# Nanobody mutations at the surface of a DCC family oxidoreductase

The target was a thiol-disulfide oxidoreductase DCC family protein from Bacteroidota, or possibly one domain of it.

Target sequence: MNIVLFDGLCNFCNTTVLKIIKYDKRNQLKFSSLQSEFGKKMLKLHNMEEDDLSTIVFIKNDQDVYKETTAVIEIIKLLEGKPKILLIFRIMPQKIRDYFYRVFSRNRYKLFGKKDSCIMPPLEIRNKFIN

Starting nanobody, numbered sequentially along the chain: QVQLVESGGGLVQAGDSLRLSCAASGRTDSIYVMGWFRQAPGKERERVASIYPEVDYIDYADSVKGRFTISRDNAKRTLYLQMNTLKPEDTAVYYCAAAELRSGYYWGQGTQVTVSS

Backbone model:
């Protein structure tokens, strides 16, 4: 199972997850917020703390764990269509792209706003989310 | 090491039910995921159902939702797959699998399930 853990309180992250779902044509991805009981347990199992994981986490095939821009890249590899153009950022060294990612991630609430609770997904895609 | 032995396969007619069992032995207390996979002739192995004990989560492939039920008996160290309303498309070798965190899968030797029209 391929699992995307994301910040459910971040407006940008919620919007991005909905876009990822649109391009996941083969239905290969499941999603859970970092704030959910499932998300918290998965973080604990993988020895990750909530403060260190204010970012996206991708667990691929129940085995591989990716963080930051590497997680984004591995997710895009499973998508179809226009998002694959973003794979060109693999040319940039990981340390550099992760640095900009961390700057963006630290300011995500200030830039895009924060919710008090995780959004309820539309009924049509609700089965892709794990609580 | 974990050792897995499947049983309960056989030949049945469409619409019938069948229950697969997987006996686990060895070090089973650190299992991250257990599940059932199947492989039809000429096709790639596909996931059928998985159970994640530490997070109390069960996942099914879309093709078997509502028909198949995965369960686990911790006392007997046994994983089950209850297969109801079987279809000819369910014909395959069924494999039990388990993995520890950040480890490859341990596989059983498989049990044949054949569903005739």
């Amino acid at each position: 199972m391929n699992i995307v853990l994301f910040d459910g309180l971040c407006n940008f992250c919620n919007t991005t997850v909905l876009k990822i779902i649109k391009y996941d044509k083969r239905n290969q991805l499941k999603f859970s917020s970092l704030q959910s009981e499932f998300g918290k347990k998965m973080l604990k199992l993988h020895n990750m703390e909530e403060d260190d994981l204010s970012t996206i986490v991708f667990i691929k095939n129940d085995q591989d764990v990716y963080k930051e821009t590497t997680a984004v890249i591995e997710i895009i590899k499973l998508l179809e269509g226009k998002p694959k153009i973003l794979l060109i950022f693999r040319i940039m060294p990981q340390k550099i792209r992760d640095y900009f990612y961390r700057v963006f991630s630290r300011n995500r609430y200030k830039l895009f706003g924060k919710k008090d609770s995780c959004i309820m997904p539309p009924l049509e895609i609700r089965n892709k989310f794990i609580n | 090491q974990v050792q897995l032995v499947e049983s309960g396969g056989g030949l049945v007619q469409a619409g019938d039910s069948l229950r697969l069992s997987c006996a686990a032995s060895g070090r089973t207390d650190s299992i991250y995921v257990m599940g059932w996979f199947r492989q039809a002739p000429g096709k790639e192995r596909e996931r059928v159902a998985s159970i994640y004990p530490e997070v109390d989560y069960i996942d099914y492939a879309d093709s078997v939702k509502g028909r198949f039920t995965i369960s686990r008996d911790n006392a007997k160290r046994t994983l089950y797959l209850q297969m109801n309303t079987l279809k000819p498309e369910d014909t395959a070798v069924y494999y039990c699998a388990a993995a520890e965190l950040r480890s490859g899968y341990y596989w059983g030797q498989g049990t044949q399930v054949t569903v005739s029209s």

Every structure and effect described here was computed, and none comes from a binding experiment.

## The CDR loops around target Asp62 and Leu45

Round 1 changed Tyr52 to Leu in CDR2 and Leu101 to Phe in CDR3, and the product was predicted to bind far more weakly than the starting design, which served as the reference. Tyr52 had rested against target Met1 and hydrogen-bonded to target Asp62, while Leu101 only grazed target Leu45 and His46. The mutant could not be placed reliably. Leucine cannot make that hydrogen bond, but either mutation could have been responsible.

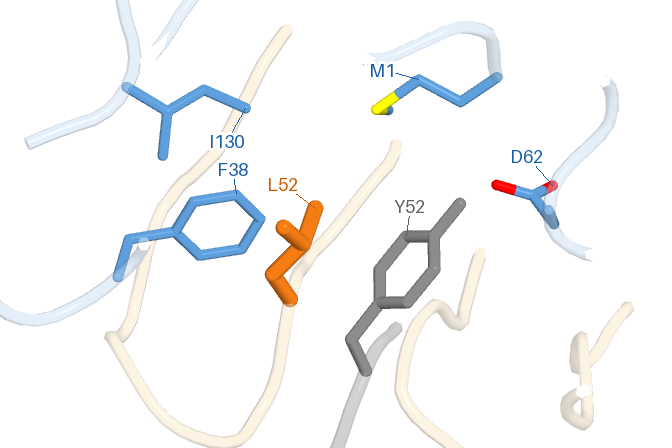
Tyr52 to Leu near target Met1, Phe38, Asp62 and Ile130, with the old side chain gray, the new one orange and target residues blue. Here and below, any dashes link polar atoms that lie close in one sampled model; the text follows the consensus of the predictions, so the two can differ.

In round 2, Tyr32 to Leu in CDR1 was computed to be neutral. The tyrosine had lain against target Met42, Leu45 and Asp62, and leucine only brushed the last two. Binder Val33 moved against Asp62, perhaps compensating, while binder Asp56 lost its salt bridge to target Lys41.

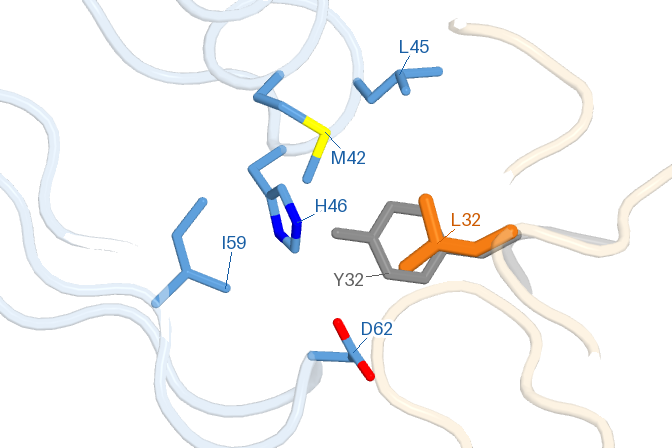
Tyr32 to Leu beside target Met42, Leu45, His46 and Asp62.

Round 3 paired Tyr52 to Arg with Tyr105 to Ser in CDR3, leaving predicted binding about the same. Arg52 kept the contact with target Met1 and replaced the hydrogen bond to target Asp62 with a salt bridge. Ser105 gave up the other tyrosine's hydrogen bond to Asp62, although binder Tyr32 supplied a new one. Gains and losses may have cancelled.

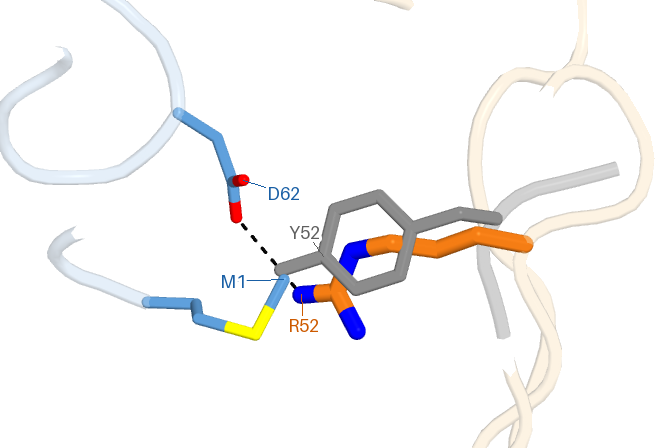
Tyr52 to Arg with target Met1 and Asp62.

Tyr32 to Asn, in round 4, was predicted to bind more weakly and yielded no dependable model of the complex. Since leucine had been tolerated, a small polar amide probably made a poor partner for the greasy target side chains Met42 and Leu45.

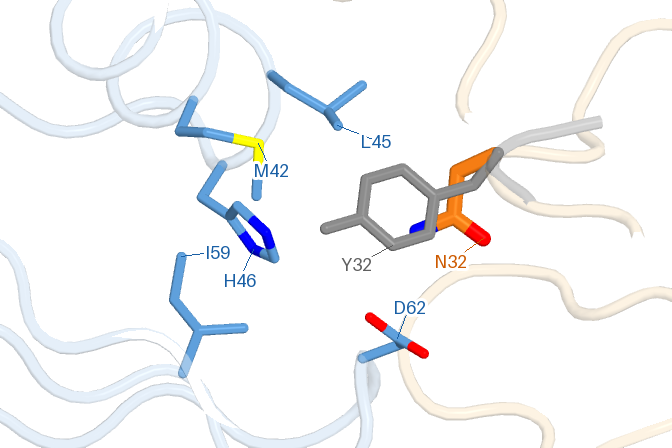
Tyr32 to Asn near target Met42, Leu45, His46 and Asp62.

Round 5 changed Arg102 to Lys in CDR3, with essentially no computed effect. Arginine had skimmed target His46, Gln63 and Val65, and lysine skimmed only Gln63. The bridge from binder Asp56 to target Lys41 disappeared again, suggesting that it mattered little.

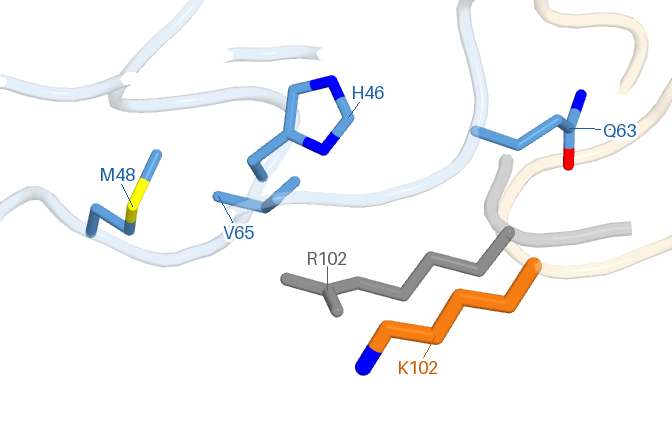
Arg102 to Lys near target His46, Gln63 and Val65.

For Tyr32 to Ile, in round 6, predicted binding was again unchanged. Of the tyrosine's partners, isoleucine kept only target Leu45. Binder Val33 met target Asp62, and the backbone of binder Glu100 and Arg102 hydrogen-bonded to target Gln63. An aliphatic side chain appeared sufficient here, but with no improvement so far, the starting design remained the reference.

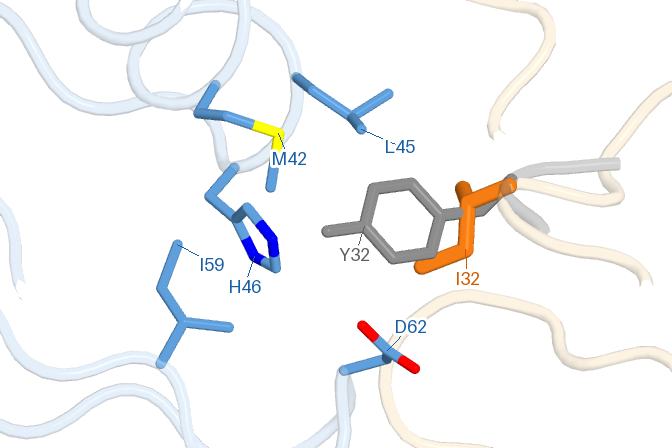
Tyr32 to Ile beside target Met42, Leu45, His46 and Asp62.

## The patches around target Met1 and Leu45

Round 7 changed Tyr57 to Trp in CDR2 and was computed to be unfavorable. Tyr57 had nestled among target Met1, Phe38 and Ile130, a nonpolar cluster well suited to a ring. The mutant's binding geometry was uncertain, but the larger indole may not have fitted.

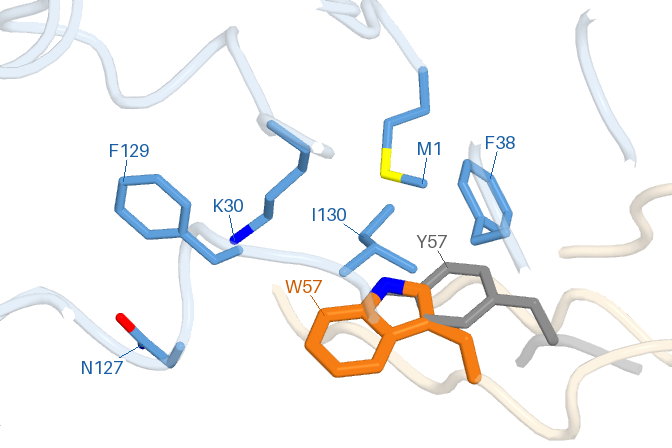
Tyr57 to Trp near target Met1, Lys30, Phe38 and Ile130.

Tyr32 to Glu and Leu101 to His, combined in round 8, gave a design predicted to bind more weakly. No trustworthy arrangement emerged. Glutamate would put a negative charge beside target Asp62 and the nonpolar Met42 and Leu45, a plausible penalty, although the histidine's share could not be separated.

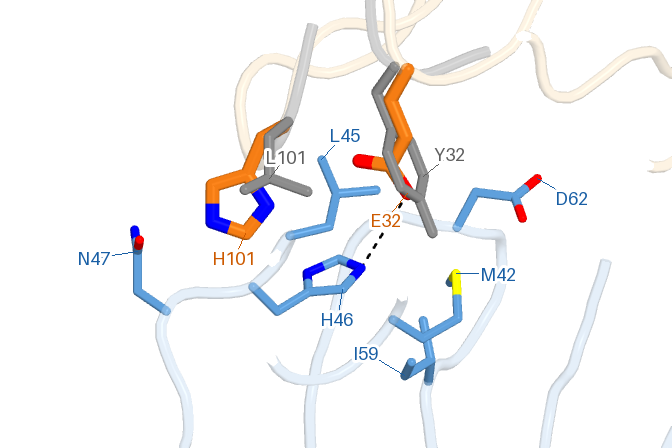
Tyr32 to Glu and Leu101 to His near target Met42, Leu45, His46 and Asp62.

In round 9, Asp59 to Trp in CDR2 was computed to be neutral and was not kept. Tryptophan preserved the contact with target Met1 but gave up the salt bridge to target Lys30. New contacts with target Asp62, from binder Val33 and a salt bridge from framework Arg47, may have offset the loss.

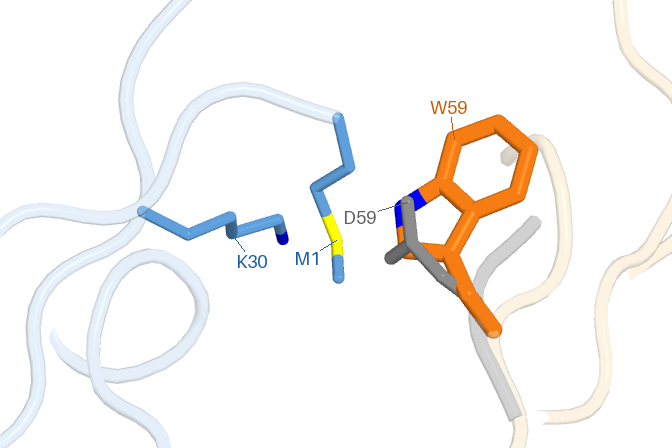
Asp59 to Trp with target Met1 and Lys30.

## The target's Asn61 loop and the neighboring nonpolar surface

Round 10 introduced Leu101 to Pro and Tyr105 to Arg, and this design was predicted to bind more tightly, becoming the reference. Pro101 sat firmly against target Leu45 and His46, which leucine had hardly reached. Arg105 traded the tyrosine's hydrogen bond to target Asp62 for one to the backbone of target Asn61, and lay along Gln63. Binder Tyr32 also bonded to the backbone of Asp62, and Val33 leaned on that residue. A closer fit of CDR3 probably helped, but neither mutation was tested alone.

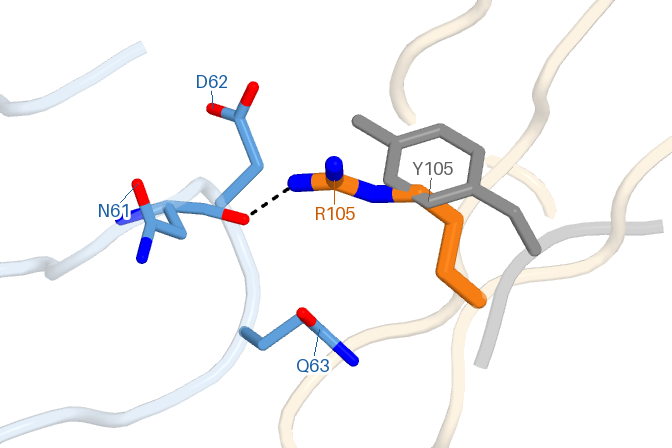
Tyr105 to Arg with target Asn61, Asp62 and Gln63.

Round 11 combined Tyr52 to Trp with Glu54 to Met, both in CDR2, and was computed to be strongly unfavorable. In the reference, Tyr52 fitted among target Met1, Ile3, Met42 and Asp62, hydrogen-bonding to the last, and Glu54 touched target Leu45. The mutant had no credible docked structure. Tryptophan may have crowded this enclosed position, though methionine could also have contributed.

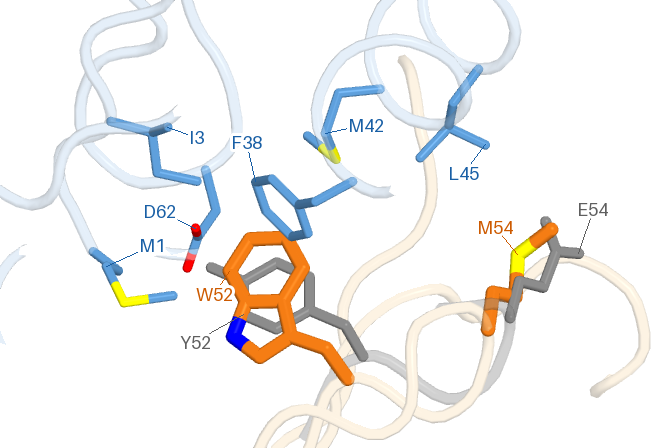
Tyr52 to Trp and Glu54 to Met near target Met1, Ile3, Met42, Leu45 and Asp62.

With Val33 to Asn in CDR1, round 12 produced a design predicted to bind more weakly. Asparagine touched target Asp62 just as valine had, and binder Arg105 even gained a salt bridge to it, so the contacts did not explain the decline.

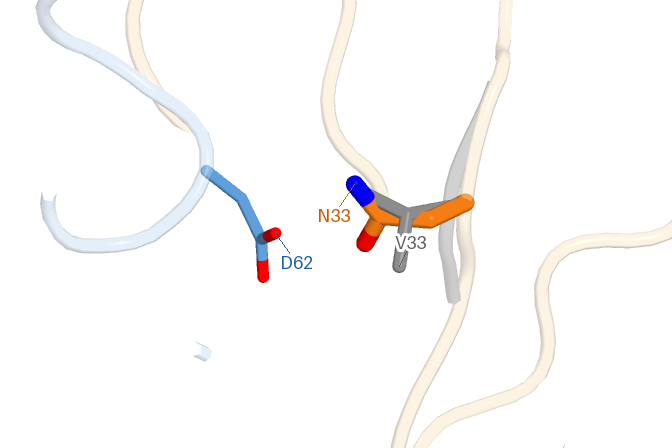
Val33 to Asn beside target Asp62.

Tyr57 to Ile, in round 13, was computed to be strongly unfavorable, and the complex could not be modelled with confidence. A short, branched side chain presumably could not span target Met1, Phe38 and Ile130. Together with the tryptophan result, this suggested that shape mattered here as well as hydrophobicity.

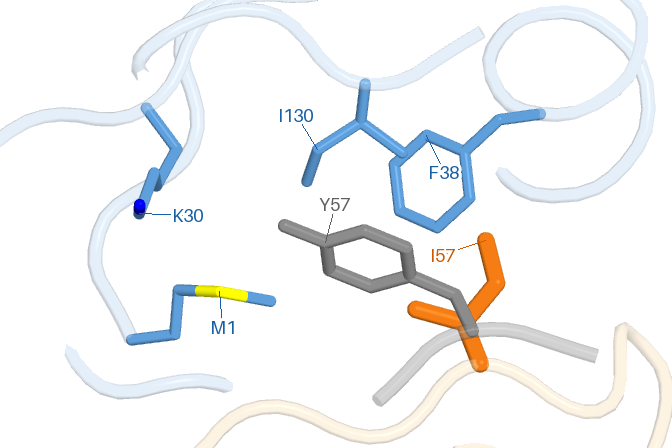
Tyr57 to Ile near target Met1, Phe38 and Ile130.

## The target's Leu45 helix and Gln63

Round 14 changed Glu54 to Lys, which was computed to be favorable and entered the reference. Lysine still lay against target Leu45, although the backbone hydrogen bond from position 54 to target Lys41 was gone. Binder Val55 regained contact with target Met42, and Arg105 formed a salt bridge to target Asp62 and a hydrogen bond to Gln63. The benefit may have come from this wider adjustment, since lysine made no ion pair itself.

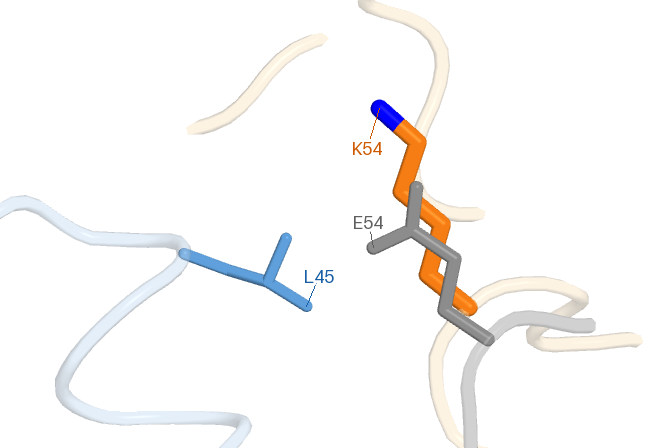
Glu54 to Lys beside target Leu45.

In round 15, Pro101 to Ile left predicted binding about level, so proline stayed. Isoleucine covered the same target residues, Leu45 and His46, suggesting that proline's ring was not essential. Binder Tyr32 and Arg105 each lost a polar link to target Asp62 without evident cost.

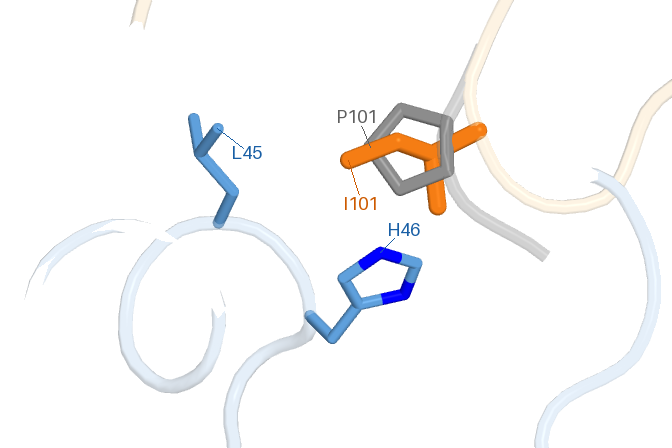
Pro101 to Ile against target Leu45 and His46.

Gly104 to Pro in CDR3, in round 16, gave a design predicted to bind more tightly, and it became the reference. Both residues only grazed target Gln63, but neighboring binder Arg105 shifted from lying on Gln63 to making a further hydrogen bond with target Asn61. Proline restricts the backbone far more than glycine, so it may have held the loop in a useful shape.

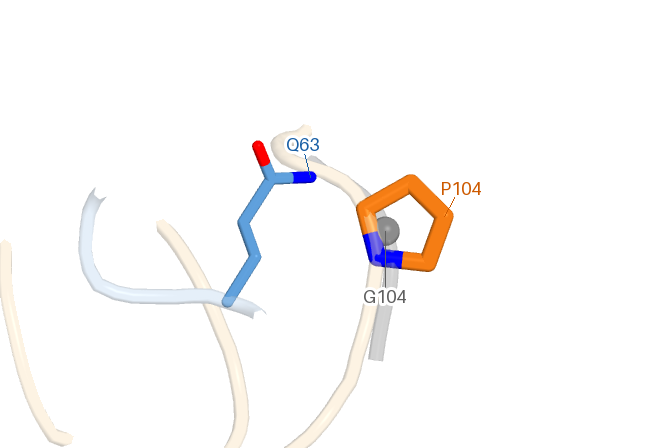
Gly104 to Pro near target Gln63.

Round 17 tried Tyr32 to Asn on this reference, and the mutant was predicted to bind far more weakly. Tyrosine had covered target Met42, Leu45, His46 and Asp62 and hydrogen-bonded to the backbone of Asp62, whereas asparagine made only glancing contacts. Binder Pro101 also lost its hold on Leu45, and Arg105 a hydrogen bond to target Asn61. New backbone bonds from CDR3 to target Gln63 evidently did not compensate. As in round 4, the position seemed to need nonpolar bulk.

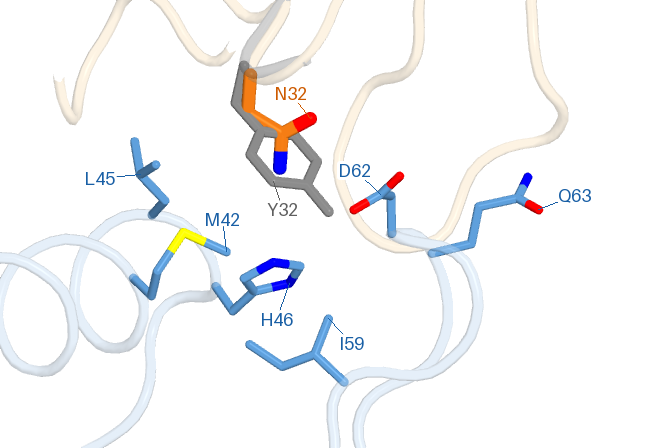
Tyr32 to Asn near target Met42, Leu45, His46, Asp62 and Gln63.

## The whole interface

The best design was the reference from round 16, carrying Glu54 to Lys, Leu101 to Pro, Gly104 to Pro and Tyr105 to Arg. It was predicted to bind far more tightly than the starting nanobody, with a confidently modelled interface.

Final sequence: QVQLVESGGGLVQAGDSLRLSCAASGRTDSIYVMGWFRQAPGKERERVASIYPKVDYIDYADSVKGRFTISRDNAKRTLYLQMNTLKPEDTAVYYCAAAEPRSPRYWGQGTQVTVSS

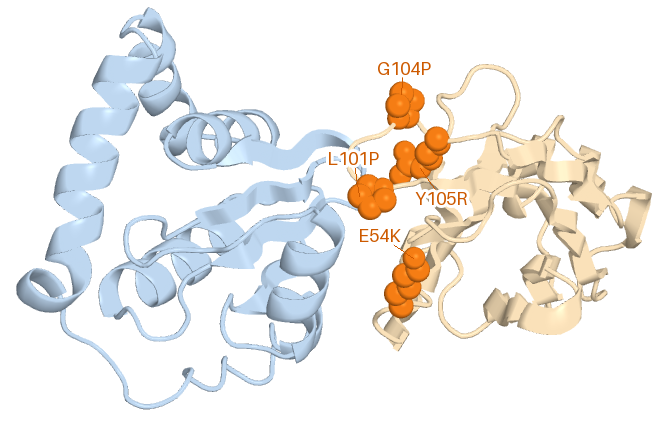
The final complex, with the target pale blue, the binder pale orange and side chains that differ from the start as orange spheres.

The predictions favored nonpolar cover for the target's hydrophobic residues. Binder position 57 did best with tyrosine against target Met1, Phe38 and Ile130. Position 32 needed a sizeable hydrophobic side chain near target Met42 and Leu45, with tyrosine retained and leucine or isoleucine tolerated in the starting design. Proline or isoleucine at 101 served against target Leu45 and His46.

The target's Asn61 and Asp62 favored hydrogen-bond donors and positive charge, supplied by binder Tyr52 and Arg105. Around these contacts, the predictions preferred valine at 33, lysine at 54 and proline at 104, while the salt bridges to target Lys30 and Lys41 appeared dispensable.

The predictions argued against asparagine at binder positions 32 and 33, and against tryptophan or isoleucine at 57. Leucine or tryptophan at 52 and glutamate at 32 also warranted caution, although each was tested only alongside another mutation.